# Side-chain preferences of a minibinder against an ArsR-type protein

The starting design is a 68-residue minibinder that lays three helices against a largely helical surface of a bacterial HTH arsR-type domain-containing protein.

Target sequence: MPDTFLDALEARADHVAGRLALMGNAKRLMILCHLATGEASVGALQSHVGLGQSALSQHLAKLREAGMVATRREGQTIWYRISDPDVREIMEALYETFCAGAGGKDG

Starting design: DNYSASALQAALASGDPELMRLIMKVLSLLMIAVYVFKDDPEQRKAAIKAIVEEGREELEEYLKAHNQ

Binder helix 1 sits by target L29, M30 and C33. Helix 2 crosses a hydrophobic surface that includes target L20, I90, L94 and F98, while helix 3 follows the target from D86 to F98. All structures and binding outcomes here come from computation, not experiment. Each mutant is compared with its template, the best design so far.

## The acidic edge and helix 1

The first mutant combines D1N, Q9L, R44F and R56E. Binder D1 has no steady partner, Q9 touches target C33, R44 forms salt bridges with target D86 and E89, and R56 hydrogen-bonds to the backbone of target E96. The calculation strongly disfavors the set, and no reliable pose emerges. Removing two positive charges beside acidic residues is a plausible cause.

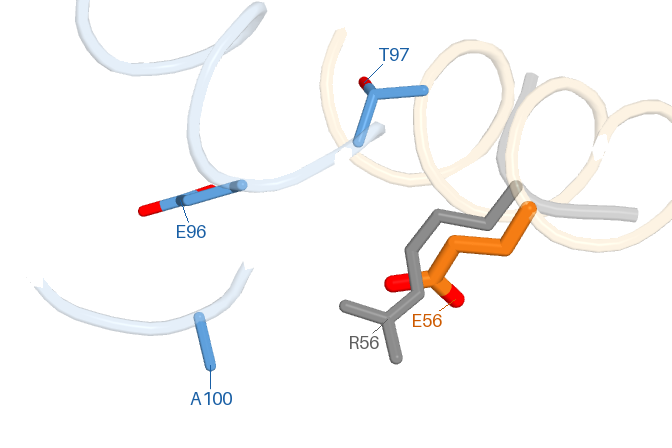
R56E near target E96, T97 and A100, with the old side chain gray, the new one orange and target residues blue. The close-ups each come from a single predicted structure, whose polar contacts are dashed; the text goes by what most predictions agree on, which may be fewer bonds.

Q9M and L59Y alter binder residues that touch target C33 and F98, respectively. The pair is predicted to improve binding and becomes the template. M9 reaches target M30 and H48 as well as C33, while Y59 keeps the same partner. The wider reach of a flexible, nonpolar methionine may explain the gain, although neither mutation is tested alone.

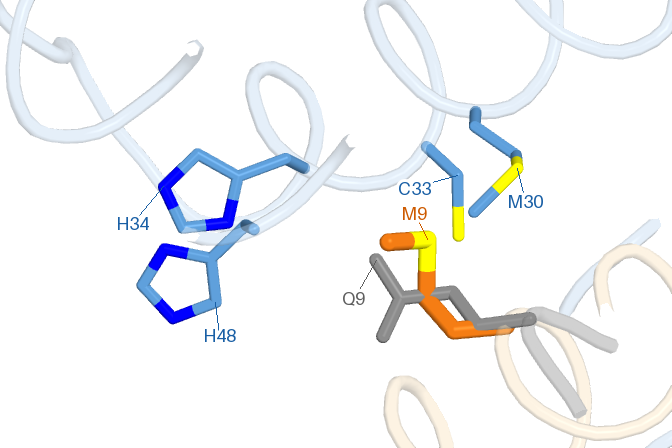
Q9M beside target M30, C33, H34 and H48.

## The hydrophobic center

L30F changes a binder leucine resting on target I90, A93 and L94, and G55I a glycine that grazes target T97. The modelled interaction gets much weaker. F30 keeps the leucine's partners, and I55 settles against target T97, which binder V26 no longer contacts. The added bulk may crowd this target helix.

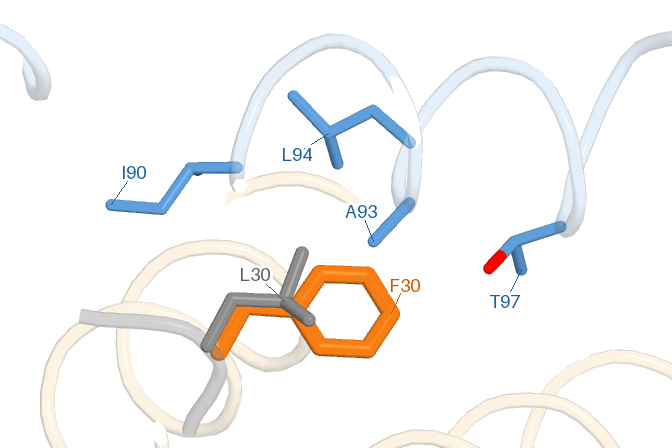
L30F against target I90, A93, L94 and T97.

L30Y comes with M20F, R56Y and Y59I. Binder L30 lies on that same patch, M20 brushes target A26, R56 meets target E96 and T97, and Y59 meets target F98. This mutant underperforms badly in silico. Y30 adds a hydrogen bond to target T97, F20 spreads over target G24 to A26, and Y56 moves to target A100, G101 and K105. However, binder L22 and V26 lose contacts, again suggesting that a ring at position 30 disturbs neighboring packing.

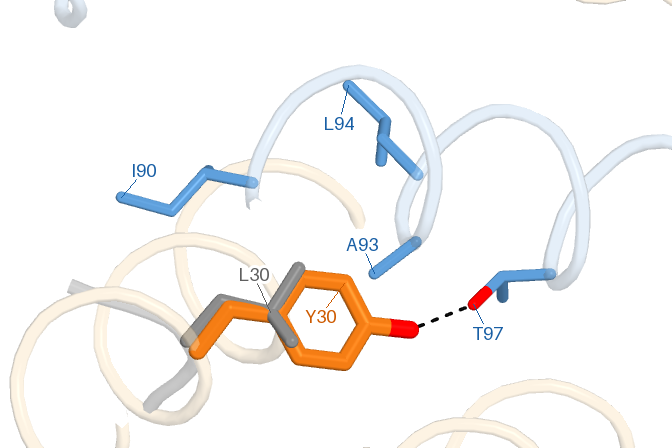
L30Y with target I90, A93, L94 and T97.

I23E and L27F replace binder residues lying against target F98 and M23, respectively. The result is far inferior by the score. F27 extends to target L29, I90 and L94, but binder L8 loses target L94 and F98. E23 remains against target F98, so a carboxylate in nonpolar surroundings, the larger ring, or both could be responsible.

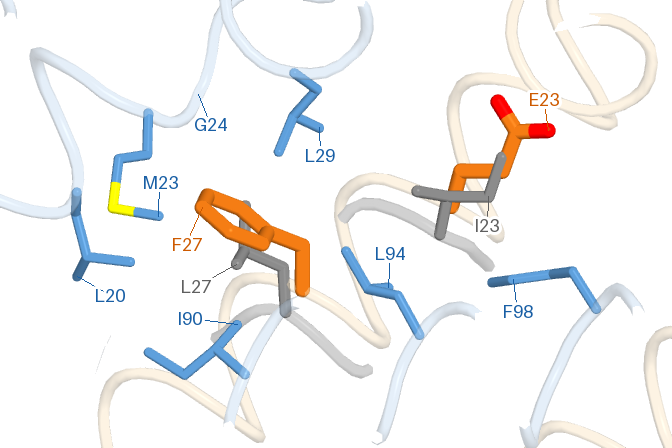
L27F and I23E among target M23, L29, I90, L94 and F98.

Another mutant carries L27I, S28H, R44N and R56L. In the template, L27 contacts target M23, S28 skims target L20, R44 pairs with target D86 and E89, and R56 lies along target E96 and T97. The combination is predicted to impair binding. I27 adds target L29 and L94, and H28 leans on target L20, but N44 and L56 make only glancing contact. The lost salt bridges probably outweigh the added packing.

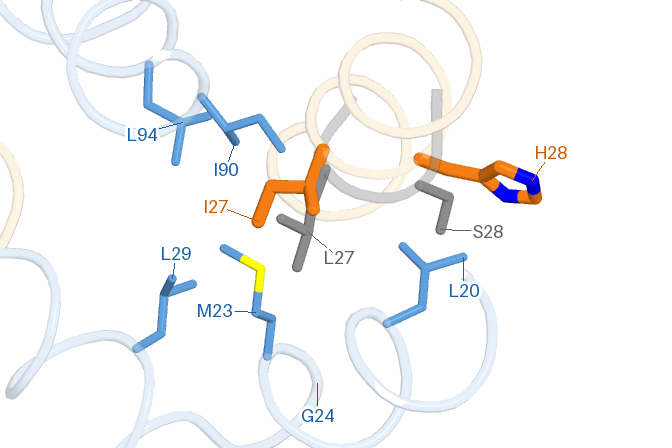
L27I and S28H near target L20, M23, L29 and L94.

L27I, at the contact with target M23, is next paired with L12V, whose leucine touches target L29 and M30. Predicted binding is essentially unchanged, and the template stays. I27 again adds target L29 and L94, and V12 adds target A26. Isoleucine thus seems tolerated, which points to the other mutations in the preceding loss.

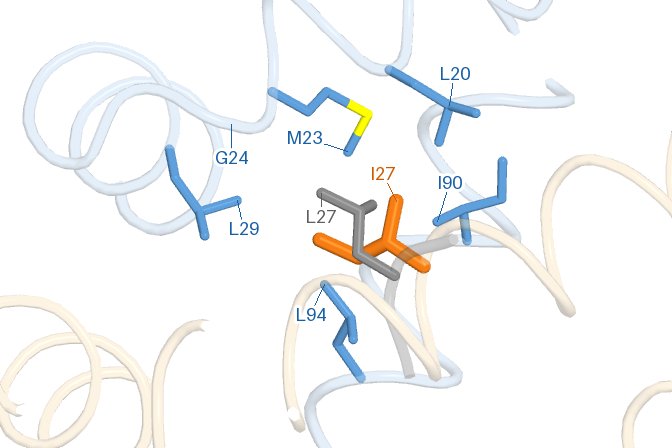
L27I surrounded by target L20, M23, L29, I90 and L94.

## The flanks of the central patch

S4E, M9Q, V52Y and R56W span both outer helices. Binder S4 touches target C99, M9 spans target M30, C33 and H48, and V52 and R56 together cover target A93, E96 and T97. The mutant is disfavored by the calculation. Q9 retains only target C33, E4 scarcely reaches target C99, Y52 adds target T97, and W56 shifts to target A100 and G101. Reduced helix 1 packing may contribute.

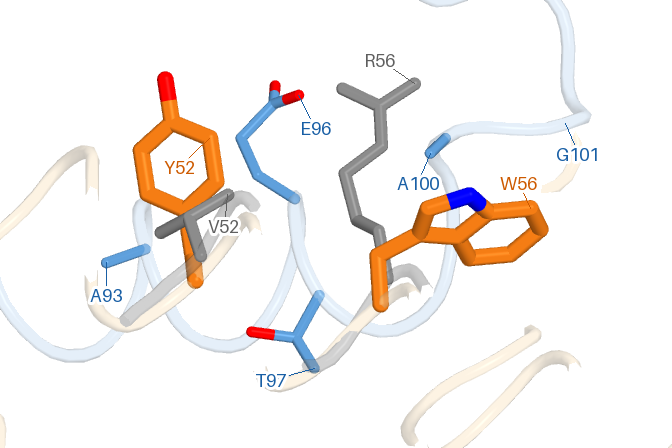
V52Y and R56W beside target A93, E96, T97, A100 and G101.

L8D, L22V, I32R and V34M are introduced together. Binder L8 nestles among target C33, L94, Y95 and F98, and L22 also meets that phenylalanine. Binder I32 grazes target F5, L9 and V16, while V34 touches target D86 and I90. The modelled interaction gets weaker. The pose shifts, and although M34 adds target E89, neither D8 nor R32 holds a steady contact. Charged side chains probably suit these nonpolar sites poorly.

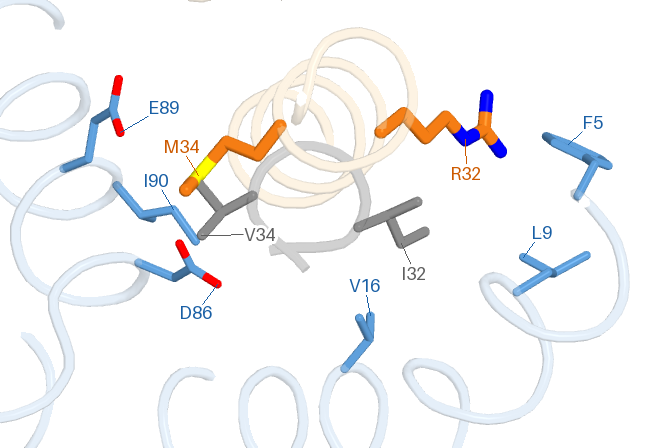
V34M and I32R with target F5, L9, V16, D86, E89 and I90.

V34L and R56P change the binder's contacts with target D86 and I90, and with target E96 and T97, respectively. In silico, the pair underperforms by a wide margin. L34 keeps its partners, P56 retains only target T97, and binder K38 loses its salt bridge to target D86. Proline may distort helix 3, though the larger residue at 34 could also matter.

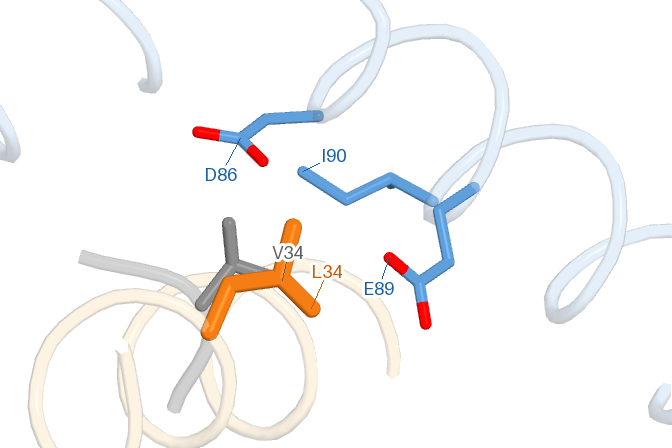
V34L next to target D86, E89 and I90.

The next set is I23V, L27D, Y35L and R44P. Binder I23 and L27 touch target F98 and M23, and R44 bridges target D86 and E89. Binder Y35 rests on target H15, V16 and D86 and hydrogen-bonds to target R19. These mutations are predicted to impair binding severely. No dependable pose is available, but a buried aspartate, a helical proline and lost polar contacts are all possible causes.

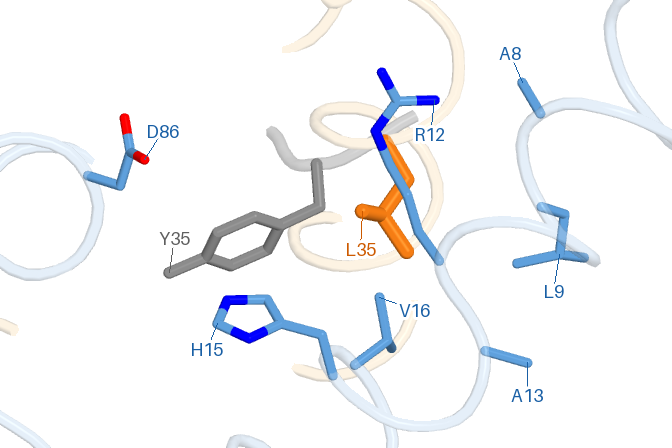
Y35L, laid onto the template's pose, near target R12, H15, V16 and D86.

S4I, I48Y, V52H and R56Y replace a binder serine on target C99 and the helix 3 residues covering target E89, A93, E96 and T97. By the score, this mutant is greatly inferior. It cannot be placed with confidence, so contacts offer no explanation, though three rings on one helix face may be too bulky.

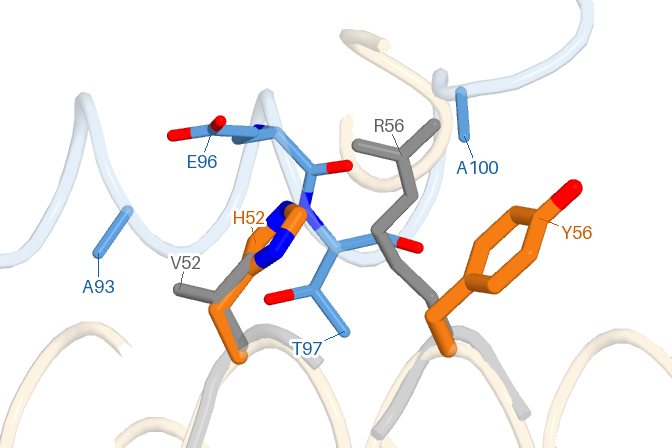
V52H and R56Y, superimposed on the template's pose, by target A93, E96, T97 and A100.

## Along the target helix from I90 to F98

V26E alters a binder valine touching target L94, T97 and F98, and D39L a loop residue that brushes target R12. The calculation shows no clear preference, and neither mutation is kept. E26 preserves the valine's partners and hydrogen-bonds to target T97, while binder V36 loses target F5 and L9. The hydrogen bond may offset the cost of introducing a charge.

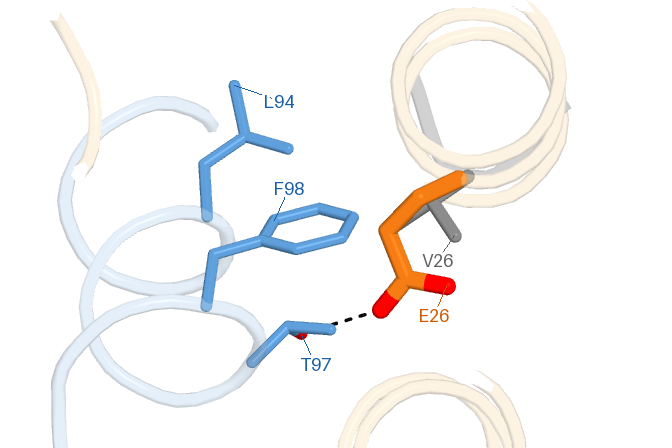
V26E against target L94, T97 and F98.

M9Q returns, now with V52K. The binder methionine contacts target M30, C33 and H48, and the valine target A93 and E96. This pair underperforms in silico. K52 gains a salt bridge to target E96, but Q9 again keeps only target C33, and binder V26 and R56 lose target T97. Both reversions are consistent with a benefit from methionine, without isolating it.

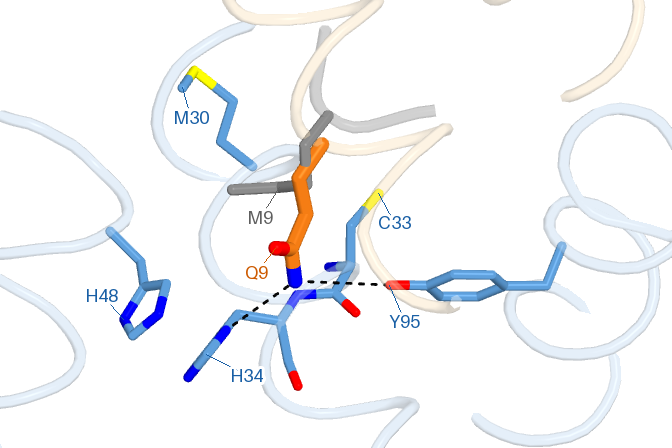
M9Q near target M30, C33, H34, H48 and Y95.

S4Q, M24F, I48L and R56E affect binder residues that touch, in order, target C99, G24, E89, and E96 with T97. The modelled interaction holds about level, so the template is retained. F24 adds target L29, E56 sits near the like charge of target E96, and binder M9 loses target H48. Gains and losses may cancel. Tolerance of R56E here suggests that it does not alone explain the first mutant's collapse.

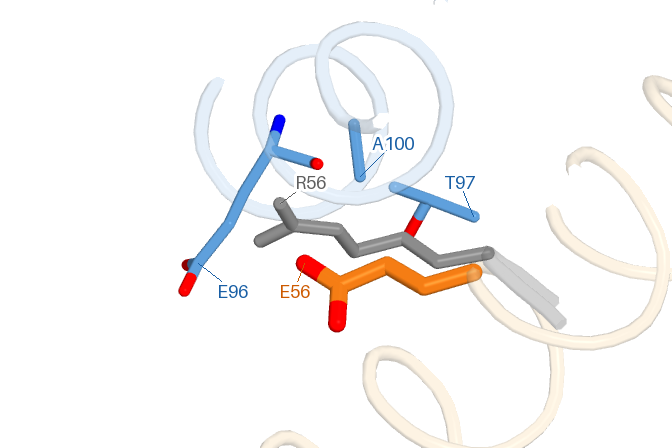
R56E alongside target E96, T97 and A100.

S4G, L30I, M31I and V52M involve all three helices. Binder S4 touches target C99, L30 lies on target I90, A93 and L94, M31 on target R19, L20, M23 and I90, and V52 on target A93 and E96. The calculation favors this mutant, and all four mutations are carried forward. I31 and M52 keep their predecessors' partners, I30 gives up target L94, and G4 makes only light contact. Binder M24 and L27 gain target L29, and L27 also gains target L94. Helix 2 may seat more snugly, but no single mutation can be credited.

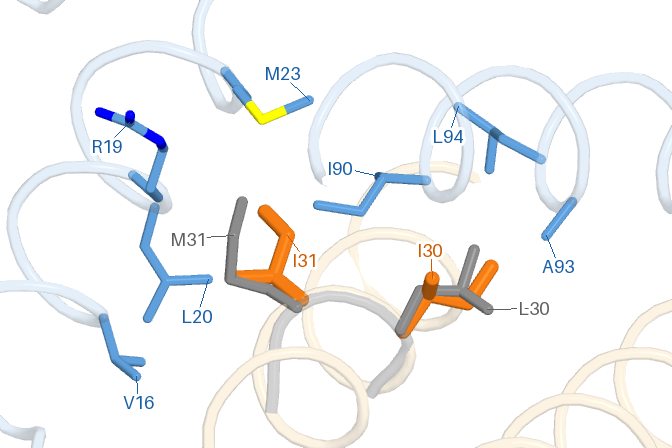
M31I and L30I among target R19, L20, M23, I90, A93 and L94.

## The interface as a whole

The best design carries S4G, Q9M, L30I, M31I, V52M and L59Y. It has a confidently modelled interface and far outperforms the starting design in silico.

Final design: DNYGASALMAALASGDPELMRLIMKVLSLIIIAVYVFKDDPEQRKAAIKAIMEEGREEYEEYLKAHNQ

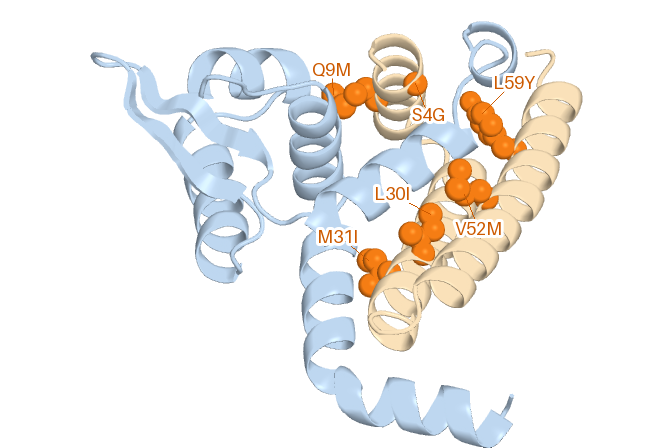
The final complex, with the target pale blue, the binder pale orange and side chains that differ from the start as orange spheres.

The predictions favor an aliphatic core, with binder L8, I23, L27, I30 and I31 covering the surface around target M23, I90, L94 and F98. Position 27 also accepts isoleucine, and position 26 tolerates a hydrogen-bonded glutamate. Around this core, they favor methionine at binder position 9 to span target M30, C33 and H48, tyrosine at 35 to hydrogen-bond with target R19, and positive residues at 38 and 44 facing the acidic patch of target D86 and E89.

Because mutations always come in groups, the features to avoid are inferred. Disfavored mutants carry rings at binder positions 27, 30 or 52, acidic residues at 8, 23 or 27, proline in helix 3, or a replacement for R44. Added contacts alone do not ensure stronger predicted binding, and the calculations favor modest nonpolar changes that preserve the surrounding packing and salt bridges.